Biochemist: The target is a DUF4286 domain-containing protein from Bacteroidales: MFIFAIEIAEKKNKKTPQMIVFNTTFHVDAALHEEFVDYMLEVFIPIATRSGLLTSPRLSRVFGEEGEEGYSYAMEFTAADLATLEQWNNEESNRVVTPLLEKFREKVAGFSTVMQTISY

The starting nanobody, numbered sequentially along its chain, is: QVKLQQSGGGLVQPGGSLRLSCAASESLNINTIMGWYRQAPGNQRELVATISYFGYKNYADSVKGRFTISRDNAKNTVYLQMNNLEPGDTAVYYCNLEITGFSGGSDNYWGQGTQVTVSS

This is the structural model for those sequences.
Amino acid sequence: MFIFAIEIAEKKNKKTPQMIVFNTTFHVDAALHEEFVDYMLEVFIPIATRSGLLTSPRLSRVFGEEGEEGYSYAMEFTAADLATLEQWNNEESNRVVTPLLEKFREKVAGFSTVMQTISY
Amino acid sequence: QVKLQQSGGGLVQPGGSLRLSCAASESLNINTIMGWYRQAPGNQRELVATISYFGYKNYADSVKGRFTISRDNAKNTVYLQMNNLEPGDTAVYYCNLEITGFSGGSDNYWGQGTQVTVSS
Repeated sequence: MFIFAIEIAEKKNKKTPQMIVFNTTFHVDAALHEEFVDYMLEVFIPIATRSGLLTSPRLSRVFGEEGEEGYSYAMEFTAADLATLEQWNNEESNRVVTPLLEKFREKVAGFSTVMQTISY
Repeated sequence: QVKLQQSGGGLVQPGGSLRLSCAASESLNINTIMGWYRQAPGNQRELVATISYFGYKNYADSVKGRFTISRDNAKNTVYLQMNNLEPGDTAVYYCNLEITGFSGGSDNYWGQGTQVTVSS
């Protein structure tokens, strides 16, 4: 019983990997939203994940915007931890951001949010 | 240590235009926000405009429609295009770089300031 309780306490005390979700919400001109989606799937995601530092890409349409012409999309990635996201940001991020902004210019703009998963 | 080098500014007549530039000494990435603030004599420094790494822009109400912020991430440079200048735009303009650490906290860096004077 005592050895079993120690093993349970050690398992409970082990740091559960907390995954980092890196999300960028893009606002896209209505005339270009289909081209934007194709670009994100065919170009942005493959380049963003090539190093393996970011994984689990998910592109989602964001509903509920009012009064504005255009579409919103959430582009999510997972990183193992903050250090991994920082490494990707330092080594890789310009390879995806610069071509995106050059292609779409003022018709696309984004804002990024970094989140940490909460485990049950 | 990041350094910000500003250029532009000067004396113009009402209705005139100026373009301000601010170059950062280091590469910028997704956790940076660049912006412009201004301070007239006797006043507190006030926000003029900001831009995220992915191009999300924010403007003070007093300059909307007249000023345009942009950034060139490859050159680590932010610009402020100032059109239809008014005497009330007279101020020292400061470039700002905010770098937010992924684990919290932020560092702010300021340019040296440049005078913009609008008078007839």

Structural biologist: Every structure and binding outcome here is computed rather than measured.

Biochemist: Is complex formation favoured or disfavoured by the binder changes N29E and Y56D?

Structural biologist: Strongly disfavoured, in the prediction. In the starting design, our template, CDR1's N29 hydrogen-bonds to target N89 and N90, and CDR2's Y56 lies against target H27 and F111. The variant has no reliable pose, so neither new acid can be singled out.

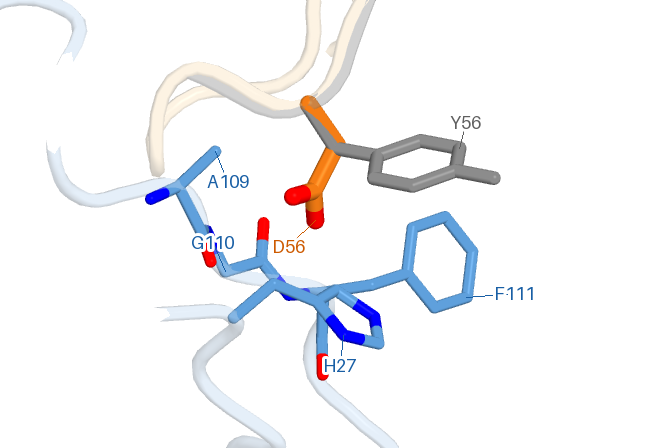
Y56D laid onto the earlier pose near target H27 and F111, with the old side chain gray, the new orange and target residues blue. Each close-up shows one of several predicted models, with close polar atoms joined by dashes; some don't hold up in repeat predictions, and the text doesn't count them.

Biochemist: Characterise the binding outcome of N29T with S103F.

Structural biologist: Impaired binding is predicted. Threonine replaces the amide that bonds to target N89 and N90, while a bulky ring replaces a CDR3 serine that only grazes target L82. The pose is too uncertain to explain the loss.

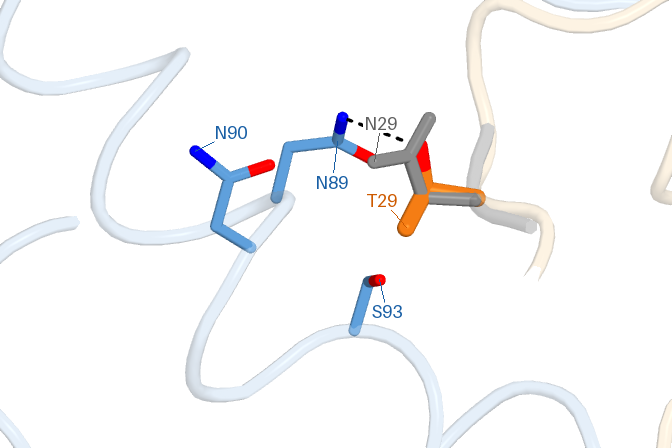
N29T near target N89, N90 and S93.

Biochemist: Tell me whether the S52R, K57R variant gains or loses affinity.

Structural biologist: It gains predicted affinity and becomes the template. In CDR2, position 52 trades a hydrogen bond to the target's G110 backbone for contact with target F111, and position 57 loses its salt bridge to target E106. Binder Y53 adds bonds to target S93 and N94. Arginine's long chain may suit the F111 ring, but the changes share the credit.

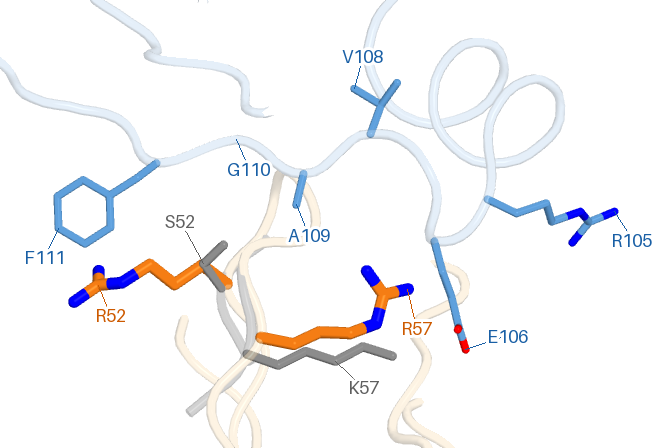
S52R and K57R near target E106, G110 and F111.

Biochemist: Does F54Y favour or disfavour the complex?

Structural biologist: The prediction disfavours it. CDR2's F54 nestles among target F22, T24, F26, F44, V97 and L100, between strands and helices. Tyrosine keeps the backbone bond to target G110 but loses F22, F44 and L100. This greasy pocket probably accommodates a hydroxyl poorly.

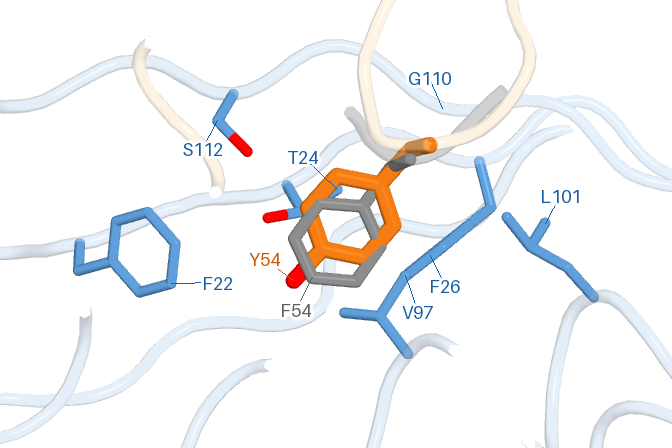
F54Y among target F22, T24, F26 and V97.

Biochemist: How would you characterise binding with R57W?

Structural biologist: Impaired, in the model. Both side chains merely brush target E106, while binder I30 loses target W88 and binder Y53 loses its bond to the target's N94 backbone. Removing a positive charge near E106 may matter, but the local contacts don't explain it.

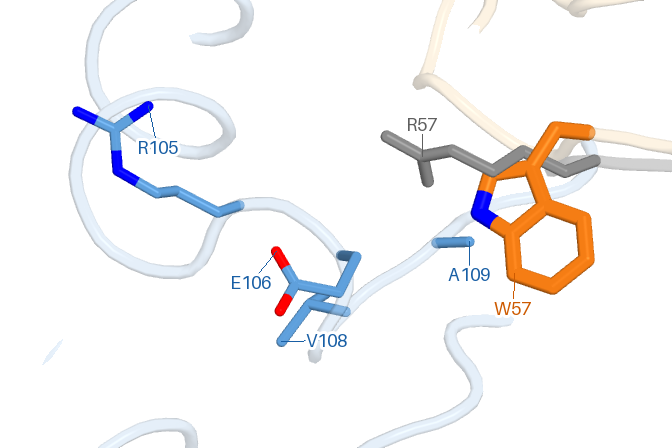
R57W near target R105 and E106.

Biochemist: Does I30T gain or lose affinity?

Structural biologist: It loses predicted affinity. CDR1's I30 rests against target F22, W88 and N89, and its backbone bonds to N89. Threonine adds another bond to N89 but lets go of W88, suggesting that nonpolar bulk is worth more here.

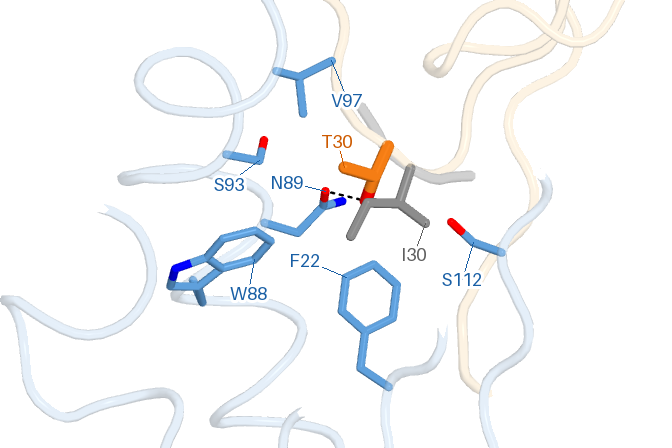
I30T beside target F22, W88 and N89.

Biochemist: Is the complex favoured by Y53L with F102I?

Structural biologist: It is predicted to be disfavoured. Leucine 53 keeps target V97 but gives up S93 and N94. CDR3's F102 covers target L82, L85, E86 and V114, whereas isoleucine reaches only L82. Either lost ring could be responsible.

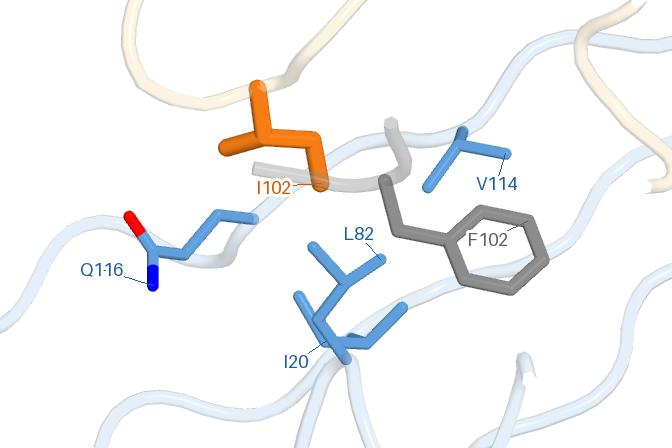
F102I near target L82 and V114, with the old binder laid onto the new pose.

Biochemist: Characterise binding for Y53F with R57Y.

Structural biologist: The model gives impaired binding. Phenylalanine 53 still lies against target S93 and V97 but cannot make tyrosine's hydrogen bonds. Tyrosine 57 has no lasting contact, even with target E106. This pair alone cannot tell us which matters.

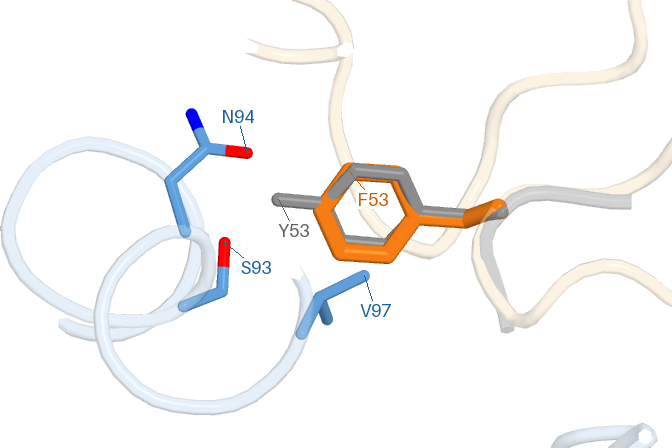
Y53F beside target S93, N94 and V97.

Biochemist: Does affinity rise or fall with Y56F and R57K?

Structural biologist: Predicted affinity falls. Binder Y56 makes a backbone bond with target G110 and leans on F111; phenylalanine loses both, only skimming A109 and G110. Lysine 57 makes no steady contact. Together they seem to loosen CDR2's hold on the target strand.

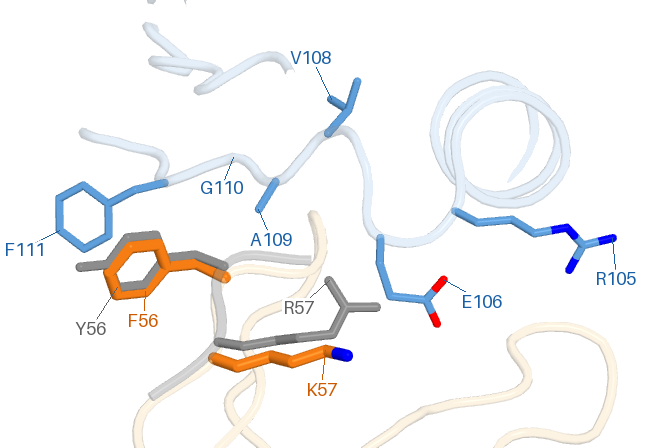
Y56F and R57K near target E106, A109, G110 and F111.

Biochemist: Is complex formation favoured or disfavoured by F54L?

Structural biologist: Disfavoured, computationally. Leucine keeps target V97 and G110 but loses F22, T24, F26, F44 and L100, and binder Y53 loses its hold on target S93. Being hydrophobic seems insufficient: the pocket apparently needs the ring's reach.

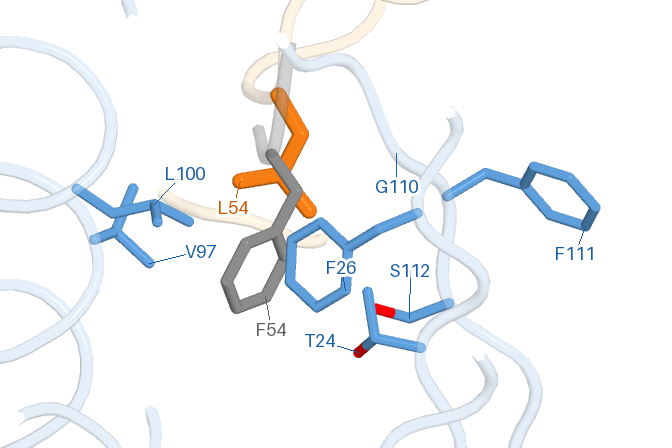
F54L among target T24, F26, V97 and L100.

Biochemist: What is the binding outcome of R52V with F102I?

Structural biologist: Severely impaired binding is predicted. Short, branched side chains replace the arginine against target F111 and the ring over target L82, L85, E86 and V114. No dependable pose emerges, so the damage cannot be apportioned.

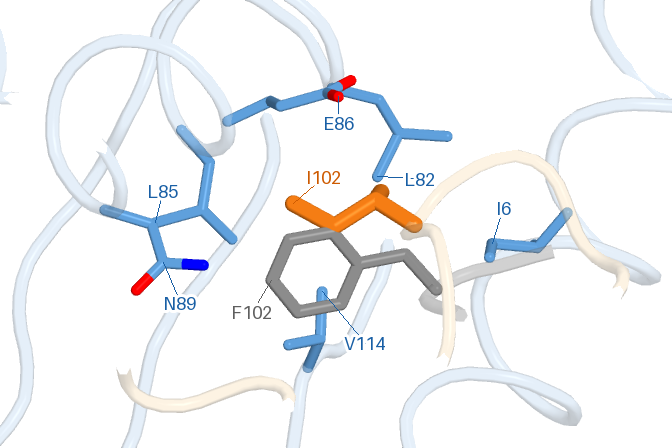
F102I near target L82, L85, E86 and V114.

Biochemist: Tell me whether F102V gains or loses affinity.

Structural biologist: It loses a great deal of predicted affinity, and its pose is uncertain. This step isolates position 102. Valine is probably too small to bridge the target's L82, L85 and E86 helix and its V114 strand as phenylalanine does.

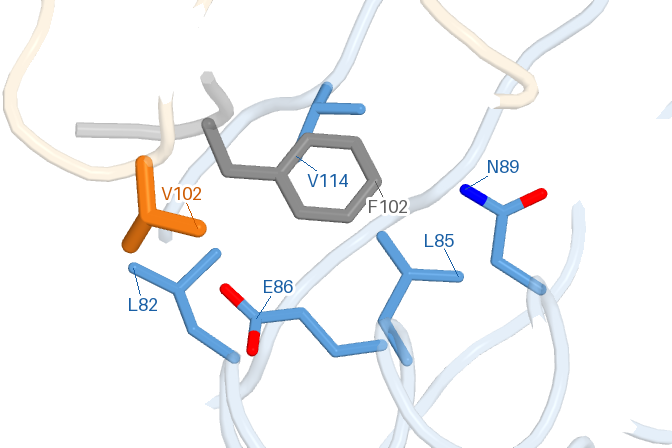
F102V laid onto the earlier pose near target L82, L85, E86 and V114.

Biochemist: Does Y53F on its own favour the complex?

Structural biologist: It does in the prediction, and becomes the template. The hydrogen bonds go, but the ring lies against target S93, N94 and V97, and binder F54 picks up target V96. Those bonds may not repay the cost of stripping water from the hydroxyl. This also points to R57Y as the liability in the earlier pairing.

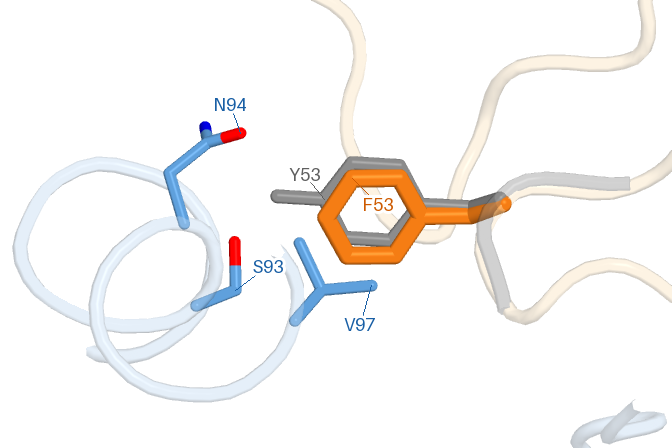
Y53F beside target S93, N94 and V97.

Biochemist: Characterise the outcome of F54L with R57H.

Structural biologist: Predicted binding is greatly impaired. Leucine again keeps only target V97 and G110, and histidine loses arginine's faint contact with target E106 and A109. Binder R52 also leaves target F111, and binder F53 leaves target S93 and N94, so the loosening appears to spread along CDR2.

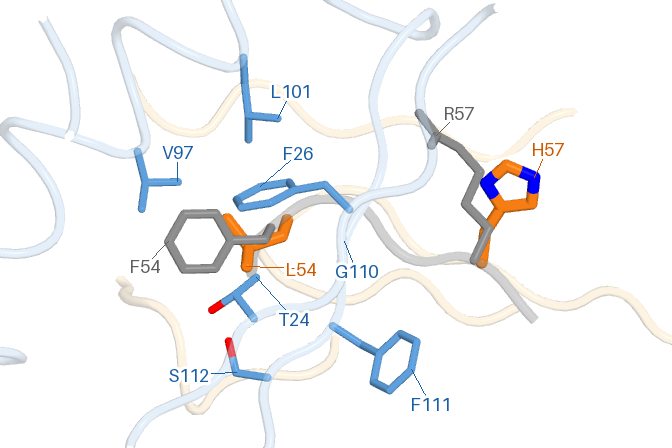
F54L and R57H, with target T24, F26, V97 and G110.

Biochemist: Does N29G gain or lose affinity?

Structural biologist: It gains predicted affinity and is the new template. The asparagine rests on target N89, whereas glycine only grazes N89 and S93, and binder L28 and F53 lose contact with target N94. The contacts don't explain the gain; glycine may allow CDR1 an easier backbone conformation.

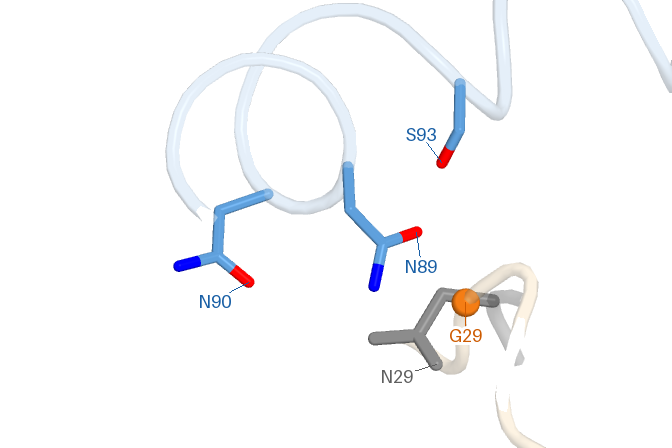
N29G near target N89, N90 and S93.

Biochemist: Is the complex favoured or disfavoured by I30T with R57K?

Structural biologist: Disfavoured, the model says. Threonine again adds a bond to target N89 while shedding a hydrophobic contact, this time L85. Lysine loses the light touch on target E106. That fits I30T's earlier result, though lysine's share is unknown.

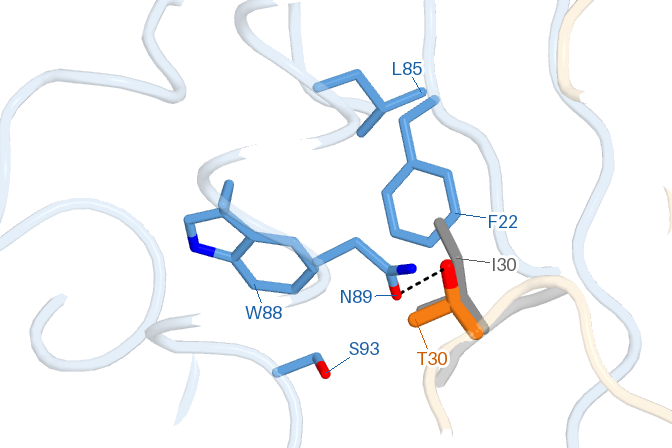
I30T beside target F22, L85 and N89.

Biochemist: Characterise binding with F53Y and F102L.

Structural biologist: It is predicted to be heavily impaired. Tyrosine regains its bonds to target S93 and N94, while leucine 102 keeps target L85 and E86 but loses L82 and V114. Binder N31 also loses its bond to target N89. Reversing a helpful change and shrinking position 102 plausibly both contribute.

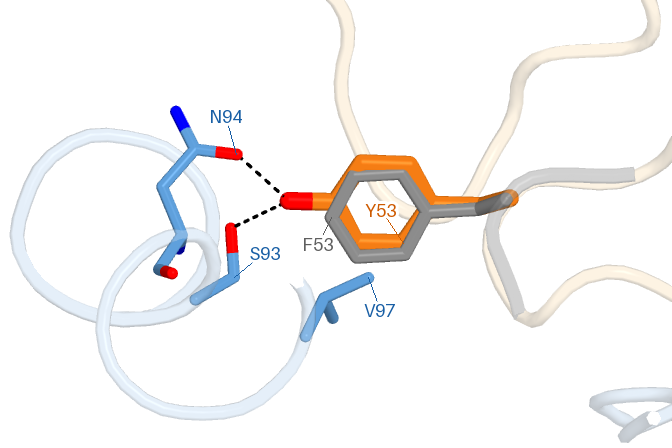
F53Y beside target S93, N94 and V97.

Biochemist: Tell me whether T32S with T100E gains or loses affinity.

Structural biologist: It gains predicted affinity and becomes the template. Neither position, in CDR1 and CDR3 respectively, steadily touches the target before or after. Yet binder L28 and F53 recover target N94, and binder F102 adds target N89. The effect is presumably indirect, perhaps through loop shape, and cannot be assigned to either change.

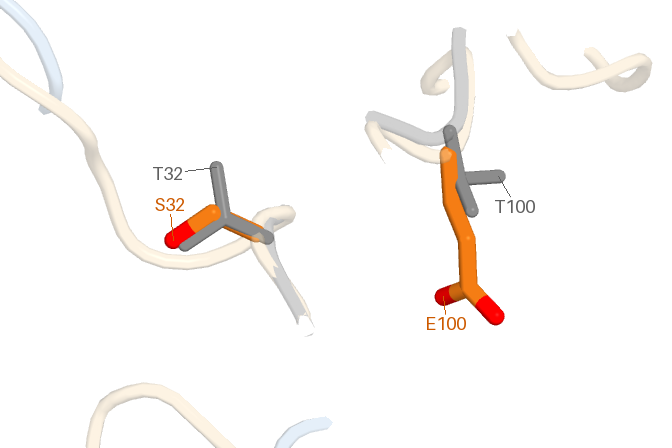
T32S and T100E, with no target residue close enough to draw.

Biochemist: Which design is best overall?

Structural biologist: That one, carrying N29G, T32S, S52R, Y53F, K57R and T100E. Its interface is modelled with confidence, and its predicted binding is far better than the starting design's: QVKLQQSGGGLVQPGGSLRLSCAASESLGINSIMGWYRQAPGNQRELVATIRFFGYRNYADSVKGRFTISRDNAKNTVYLQMNNLEPGDTAVYYCNLEIEGFSGGSDNYWGQGTQVTVSS

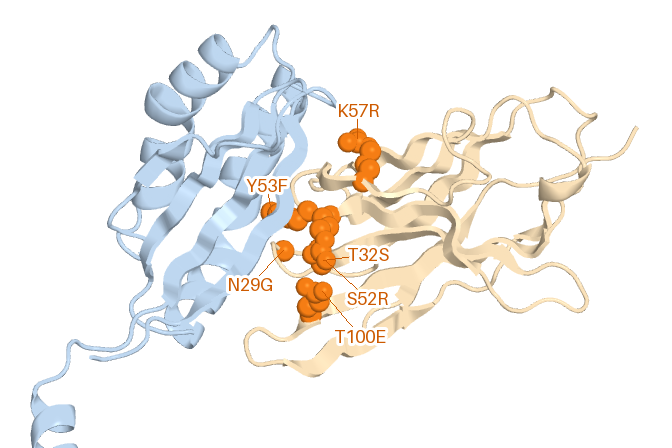
The final complex, with the target pale blue, the binder pale orange and side chains that differ from the start as orange spheres.

Biochemist: What does this target want from a binder?

Structural biologist: The predictions favour three phenylalanines. Binder F54 fills the pocket around target F26, F44 and L100, F53 lies along the helix at target S93 to V97, and F102 spans target L85, E86, N89 and V114. Hydrophobic I30 suits target F22 and L85, with binder N31 bonding to target N89. The backbones of binder 54 and 56 bond to target G110, while binder R52 and Y56 lean on target F111. Glycine is preferred at binder 29, and arginine over aromatics at 57 despite its scant contact. Serine 32 and glutamate 100 are supported only as a pair.

The predictions argue against smaller aliphatic residues at binder 54 or 102, hydroxyls on rings 53 or 54, and threonine at 30. At these positions, close nonpolar fit appears to count for more than extra hydrogen bonds.